The target was an ATP-binding protein from Streptomyces.

Target sequence: MNPLNLPAGALCALIGPPGSGKSTFARTHFKSTEIVSSDFCRALVADDENDQSATGDAFEVLYSIADKRLKRGLLTVIDATNLRGPDRLWLLGRARYWQCPLVAVLFDVLLGIVQAQNAARDRVVPSGVVAEFHALLPTVDQLHDEGWDTVHLASTIIPARDHGLRTVPKGGTR

Starting binder, a 76-residue minibinder: MKYRPLSESERRFLKFVARQLRRMIEELGSEEAAEALEKVEAVLDGNYPAKVFYELFDELQERNPEWFRNADLDDQ

This is the structural model for those sequences.
């Protein structure tokens, strides 16, 4: 197992296109109360995770929850695409105000793999939309230039497969 | 020393803020973004306190939600 060693009270943004595995990663590594999902917030305000007319309200709710958690020094994981600078700017501004450690997890997955994973889901985003979001992926250097303290590549973080019963995770041994 | 030195991550953040404010000036014609940009540049030059700017930016985030909202799709 390659545990993600986040500082206490960190803001952790998951960054990647639809189909890149962000929500699965979040559920694997974090408590449900630590995860603030744009999808879930959209469902809360509109009864439909896919209702794009509710996106503004959904992000307002997401930002409010995140801000309240950061104020309390609680680990906060933002499960959204976070592919555009304005979304990341808001998160960074709040974390800077609260003096929280800033962690990004980048889902830099090849487009073909993302599209295959997206096509295999219960809810499928059109492949053209996936490609548009994939084209927005920042680089590790771009994220560092924004002021993130740590940038992780999701591909280097080994989930707890076999639940620790068989193959010992290579990262977990140092 | 007029104000404490900025950390490297703070300096990078403030430069990122400046880039975003320039886009908001160009795209939205925002006078608030132009005023904020002047303050960010002053912080970078050591002529304005970073903590005061962070408090101002917190208020600007609340007043200007359209600066930060993007269309987003669920990823499962």
């Amino acid at each position: 197992m390659n545990p993600l060693n986040l500082p206490a009270g960190a803001l952790c943004a998951l960054i990647g296109p639809p189909g890149s595995g962000k929500s699965t990663f979040a559920r694997t590594h974090f408590k449900s109360t630590e995860i603030v999902s744009s999808d879930f917030c959209r469902a809360l305000v509109a009864d439909d995770e896919n209702d794009q007319s509710a996106t503004g309200d959904a992000f307002e709710v997401l930002y409010s929850i995140a801000d309240k958690r950061l104020k309390r020094g609680l680990l906060t994981v933002i499960d959204a695409t976070n592919l555009r600078g304005p979304d990341r700017l808001w998160l960074l501004g709040r974390a800077r105000y609260w003096q929280c450690p800033l962690v990004a997890v980048l889902f830099d997955v090849l487009l073909g793999i993302v599209q295959a994973q997206n096509a295999a889901r219960d809810r499928v985003v059109p492949s053209g939309v996936v490609a548009e979001f994939h084209a927005l992926l920042p680089t590790v250097d771009q994220l560092h230039d924004e002021g993130w303290d740590t940038v992780h590549l999701a591909s280097t973080i080994i989930p707890a497969r076999d639940h620790g019963l068989r193959t010992v995770p290579k990262g977990g041994t140092r | 020393m007029k104000y404490r030195p900025l950390s490297e991550s703070e300096r990078r953040f403030l430069k990122f803020v400046a880039r975003q404010l320039r886009r908001m000036i160009e795209e939205l014609g925002s006078e608030e973004a132009a005023e904020a940009l002047e303050k960010v540049e002053a912080v970078l030059d050591g002529n304005y306190p970073a903590k005061v700017f962070y408090e101002l930016f917190d208020e600007l985030q609340e007043r200007n939600p359209e600066w930060f909202r993007n269309a987003d799709l669920d990823d499962q």

All structures and binding outcomes described here were computational predictions, and none was measured in an experiment.

## Variant 1: D72F

The binder's D72, in helix 4, only grazed the target's Q52 and T55. Its substitution with phenylalanine was predicted to be helpful. The binder shifted, and F72 lay against the target's G85, R88, L89 and E146. Elsewhere, binder R4 gained a hydrogen bond to target Q99, while binder E10, F13 and Q20 lost contact with target R96, G93 and L89, respectively. The ring probably buried surface that a small, charged aspartate could not. This variant became the parent sequence.

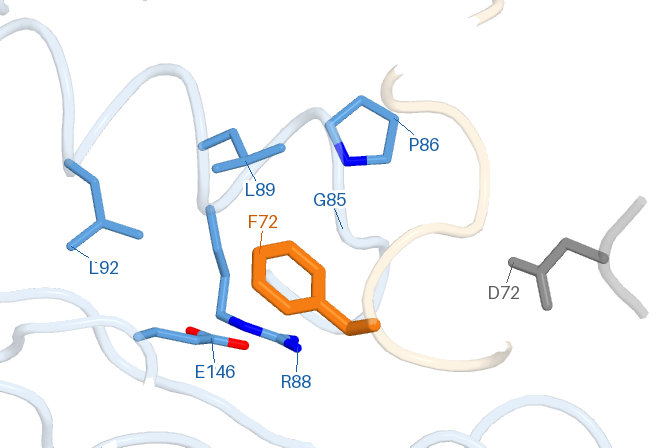
D72F near target G85, R88, L89 and E146, with the old binder overlaid on the new pose, the old side chain in gray, the new one in orange and target residues in blue. The close-ups each come from a single predicted structure, whose polar contacts are dashed; the text follows the consensus of the predictions, so the two can differ.

## Variant 2: D58H

In helix 3 of the binder, D58 formed a salt bridge with the target's R94. With D58H, predicted binding was stronger. Histidine gave up the charge pairing but rested against both R94 and W90 of the target, suggesting that ring packing was worth more here than the salt bridge. Binder E10 also returned to target R96, and binder R4 released target Q99. The substitution was carried forward.

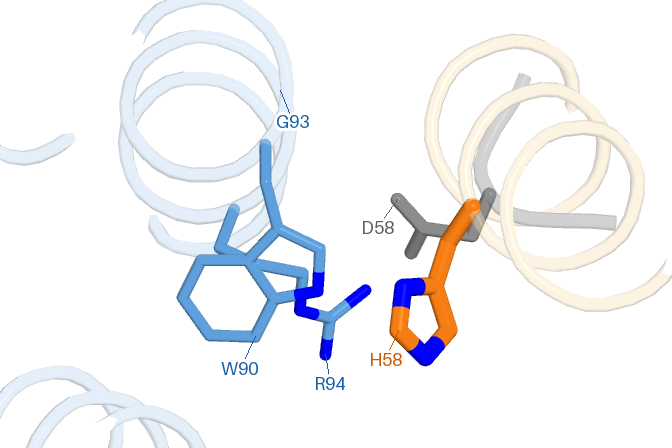
D58H beside the target's W90, G93 and R94.

## Variant 3: Q20L and K51R

The binder's Q20, in helix 1, had no stable target contact, while K51, in helix 3, leaned on the target's Y97. Together, Q20L and K51R outperformed the parent sequence in silico. L20 reached target L89, and R51 added hydrogen bonds to Y97, including its backbone. Either the nonpolar leucine contact or arginine's richer hydrogen bonding could have accounted for the gain. Both substitutions were kept.

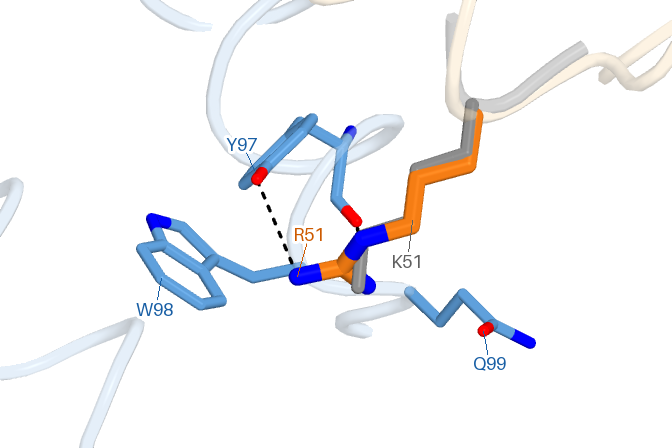
K51R beside the target's Y97, W98 and Q99.

## Variant 4: V52D, E55Q, Q61F and L73Y

Binder V52 in helix 3 and L73 in helix 4 made no lasting contact with the target. Also in helix 3, E55 formed a salt bridge with target R94 and touched Y97, while Q61 brushed target L89 and W90. The four substitutions were collectively expected to help.

F61 settled against the target's P86, L89 and W90, a nonpolar patch well suited to an aromatic ring. Q55 held R94 through a hydrogen bond and stayed on Y97. Y73 hydrogen-bonded to target R84 and lay against it and L136, while D52 remained out of contact. Binder F16 and L20 both lost their packing with L89. This comparison alone could not apportion the credit, and all four substitutions entered the parent sequence.

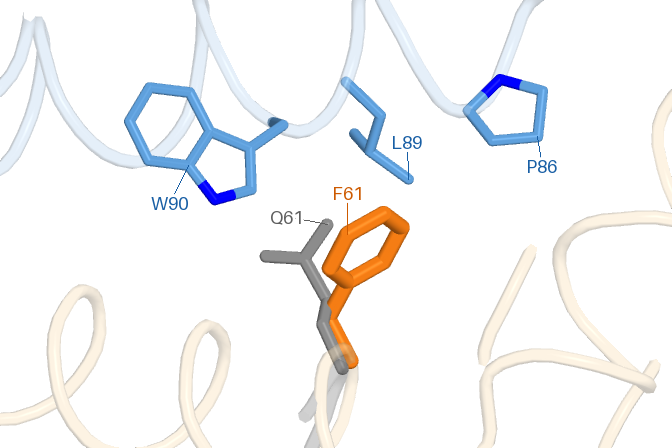
Q61F with the target's P86, L89 and W90.

## Variant 5: F72L and Y73F

In the binder's helix 4, F72 covered target G85, P86 and L89, and Y73 touched target R84 and L136, with a hydrogen bond to R84. The combination of F72L and Y73F was predicted to be harmless, though no improvement. L72 retained G85 and P86, and F73 retained only the packing with R84. A smaller hydrophobic residue apparently sufficed at 72, and the tyrosine hydroxyl seemed dispensable. The parent sequence was unchanged.

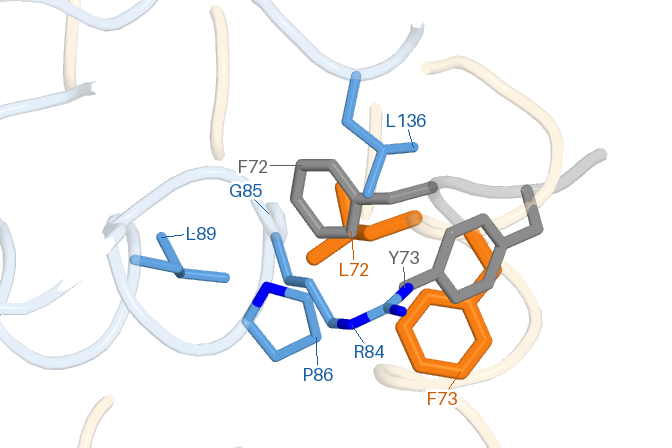
F72L and Y73F among the target's R84, G85, P86, L89 and L136.

## Variant 6: F16L, Y54T, F61R and F72Y

These substitutions replaced four aromatic binder residues. On the target, F16 had touched E146; Y54 had touched R96 and Y97; F61 had covered P86, L89 and W90; and F72 had covered G85, P86 and L89. Predicted binding was far weaker, and the variant was discarded. No reliable bound arrangement emerged, so new contacts could not be assigned. Losing several rings while placing a charge at the nonpolar patch was a plausible cause, but no single substitution could be blamed.

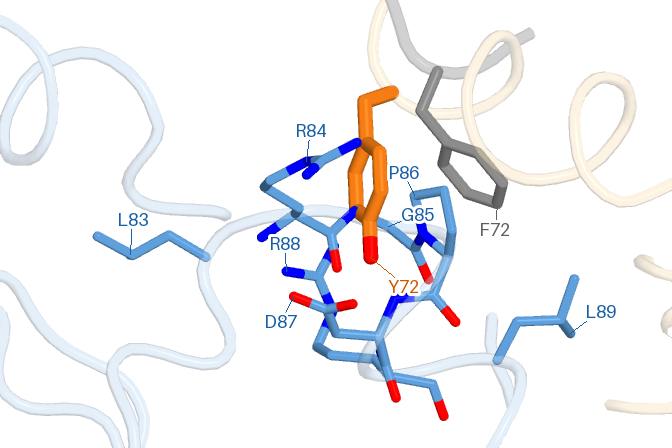
F72Y near target residues L83 to L89, with the variant overlaid on the earlier design's pose.

## Variant 7: F68D and F72Y

Binder F68, in helix 4, shared the target's L89 with F72, which also touched G85 and P86. Introducing F68D and F72Y was expected to hurt, and neither was kept. D68 formed a salt bridge with target R84 and touched P86, while Y72 hydrogen-bonded to the G85 backbone and packed against G85 and L89. However, position 68 no longer covered L89, and binder F61 lost target W90. The new polar bonds probably failed to repay the lost hydrophobic packing.

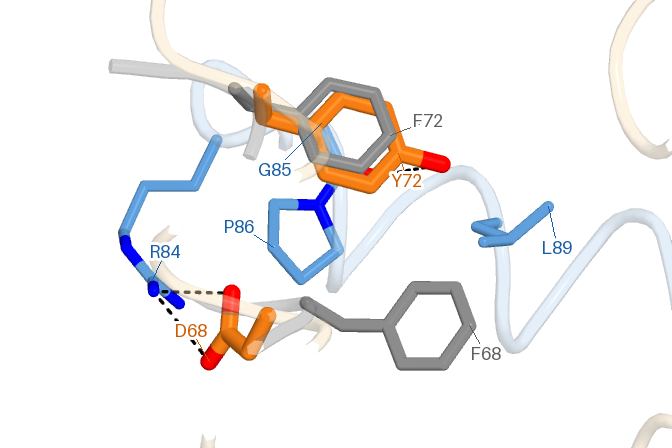
F68D and F72Y with the target's R84, G85, P86 and L89.

## Variant 8: R51Y and Y54D

Both positions lay in the binder's helix 3, where R51 hydrogen-bonded to and packed against target Y97, and Y54 lay across target R96 and Y97. The pair of substitutions underperformed in silico by a wide margin and was dropped.

Y51 found no steady partner, and D54 formed a salt bridge with target R94. Binder Q55 lost both R94 and Y97, and binder H58 lost R94, although binder R4 gained target Q99. The likely cost was the broken grip around Y97, which the new charge pair did not offset.

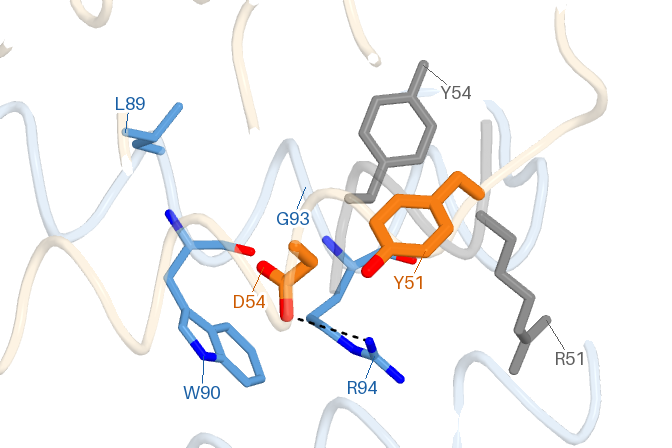
Y54D and R51Y, with target L89, W90, G93 and R94 drawn and the old binder overlaid on the new pose.

## Variant 9: L20F and E62H

The binder's L20 now barely reached target L89, while E62, in helix 3, hydrogen-bonded to target W90. L20F with E62H was predicted to be harmful. The pose moved, bringing binder F20 and F16 onto L89, and binder S9 and R12 onto target G147 and D145. Meanwhile, H62 had no stable contact, binder F61 left target P86, and binder F68 left L89. The bulkier ring may have displaced better packing, or the lost hydrogen bond may have mattered. The parent sequence was retained.

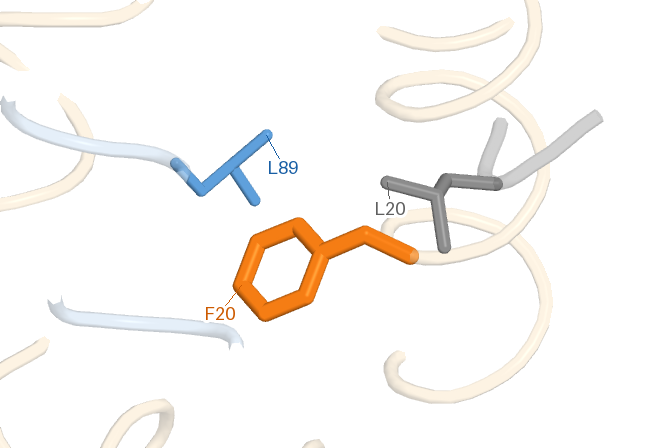
L20F next to the target's L89.

## Variant 10: V17K

V17, in the binder's helix 1, was in only marginal contact with target L89. Predicted binding was weaker with lysine, which was not adopted. K17 packed against L89, as did binder L20, and binder F16 gained target D145, but binder F13 lost L89. A long, charged side chain was probably a poor replacement for an aromatic ring against this leucine.

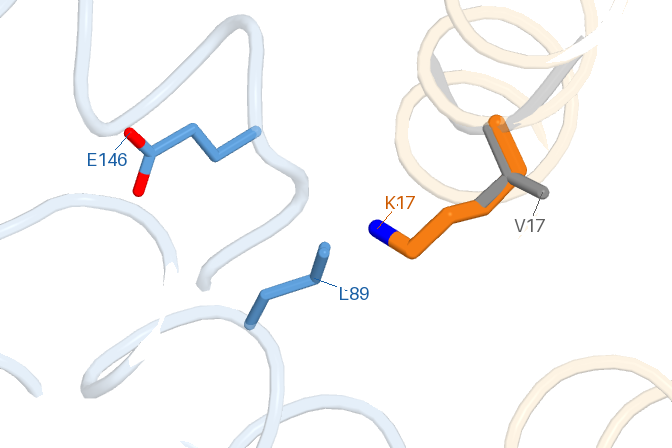
V17K near the target's L89 and E146.

## Variant 11: Y73D

Binder Y73 hydrogen-bonded to target R84 and rested on R84 and L136. Y73D made essentially no difference to predicted binding, even though aspartate held no steady target contact. Together with the variant containing Y73F, this suggested that the tyrosine's contacts contributed little. The parent sequence kept Y73.

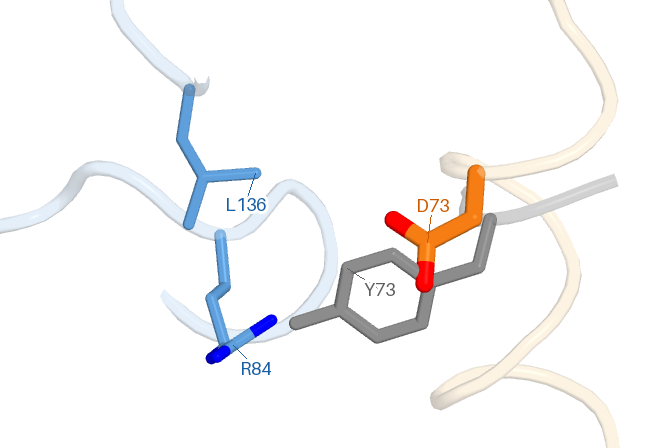
Y73D with the target's R84 and L136.

## Variant 12: F16Y and E62D

In the parent sequence, F16 lay against target E146, and E62 hydrogen-bonded to target W90. F16Y combined with E62D underperformed in silico and was set aside. Y16 kept E146 and added target L89, which binder L20 also touched, but D62 had no lasting contact. Aspartate may have been too short to reach W90. Both variants that altered E62 lost this bond and fared worse, although each carried another substitution.

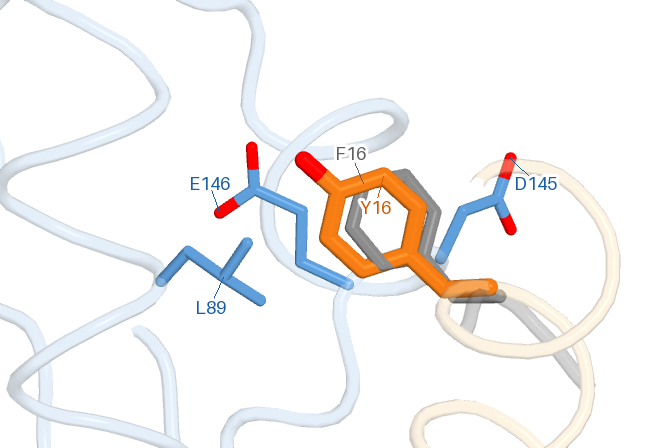
F16Y beside the target's L89, D145 and E146.

## Variant 13: F61Q

Binder F61 spanned the target's P86, L89 and W90. Restoring the original glutamine was predicted to be harmful. Q61 only skimmed L89 and W90, and a new contact between binder F16 and L89 did not compensate. This isolated substitution supported a role for F61 in the gain of variant 4, probably because its ring covered the nonpolar patch better than a flexible amide. F61 was retained.

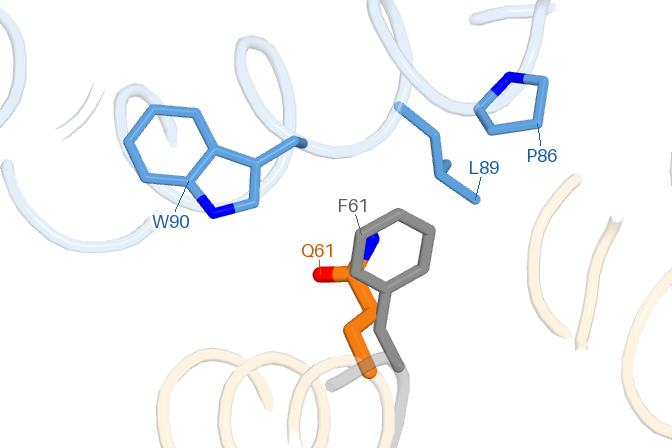
F61Q facing the target's P86, L89 and W90.

## Variant 14: Q55K

The binder's Q55 hydrogen-bonded to target R94 and packed against Y97. With Q55K, predicted binding stayed about the same. Lysine lost the hydrogen bond but still lay along Y97, presumably through its methylene groups. The bond to R94 thus appeared nonessential, and the parent sequence stood.

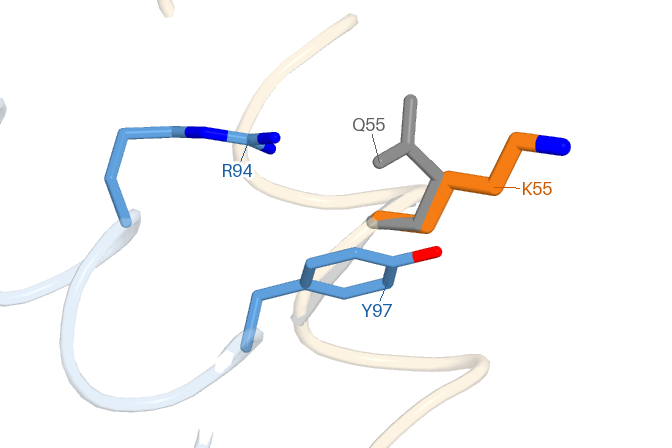
Q55K with the target's R94 and Y97.

## Variant 15: S9Y and F57R

S9, in the binder's helix 1, hydrogen-bonded to target R96 and D149, while F57, in helix 3, rested on target L89. Making both S9Y and F57R was expected to hurt severely, and they were rejected. The variant had no dependable bound pose. Tyrosine may have crowded the serine's site, and arginine may have brought charge into the hydrophobic center, but their effects could not be separated.

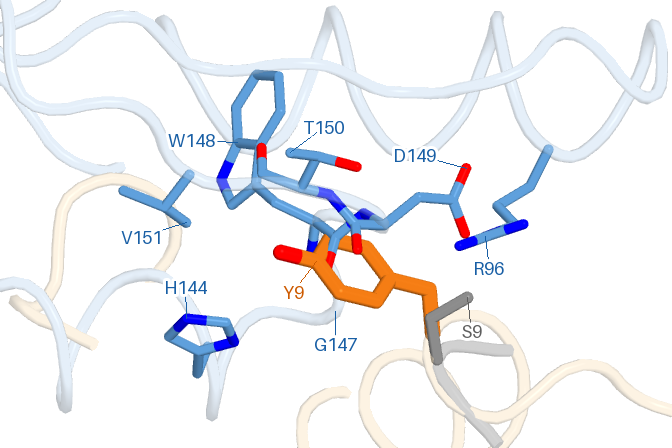
S9Y near the target's R96, H144, W148 and D149, with the variant overlaid on the earlier design's pose.

## The resulting design

The best design overall was variant 4, carrying Q20L, K51R, V52D, E55Q, D58H, Q61F, D72F and L73Y. Its predicted binding was far stronger than that of the starting binder, and its interface was modelled with confidence.

Final sequence: MKYRPLSESERRFLKFVARLLRRMIEELGSEEAAEALEKVEAVLDGNYPARDFYQLFHELFERNPEWFRNAFYDDQ

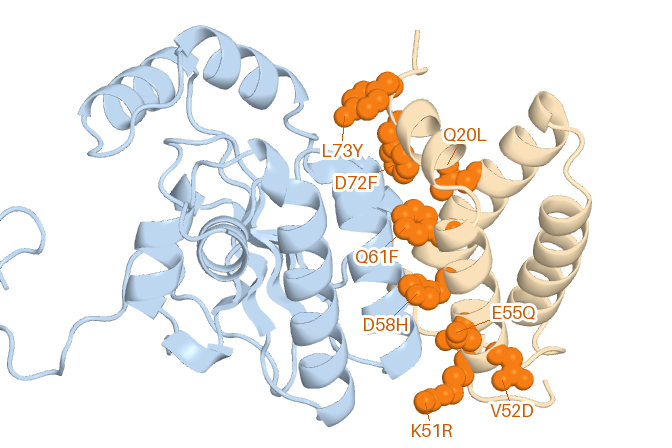
The final complex, with the target in pale blue, the binder in pale orange and side chains that differ from the start as orange spheres.

## What the predictions favored

The predictions favored hydrophobic coverage of the target helix bearing G85, P86, L89 and W90. Binder F13, F57, F61, F68 and F72 surrounded L89, with the clearest evidence for phenylalanine at 61 and 72, although leucine appeared adequate at 72. Histidine was preferred to aspartate at binder position 58, against target W90 and R94.

Around this center, the best design placed R51 and Y54 on target Y97, a small hydrogen-bonding S9 at target R96 and D149, and E62 within reach of target W90. Support for these came only from combined substitutions. Binder positions 55 and 73 tolerated the loss of their hydrogen bonds.

The predictions argued against charged side chains near target L89, as at binder positions 17, 57, 61 and 68, though only V17K was tested alone. They also disfavored variants that traded aromatic packing for a salt bridge to target R84 or R94.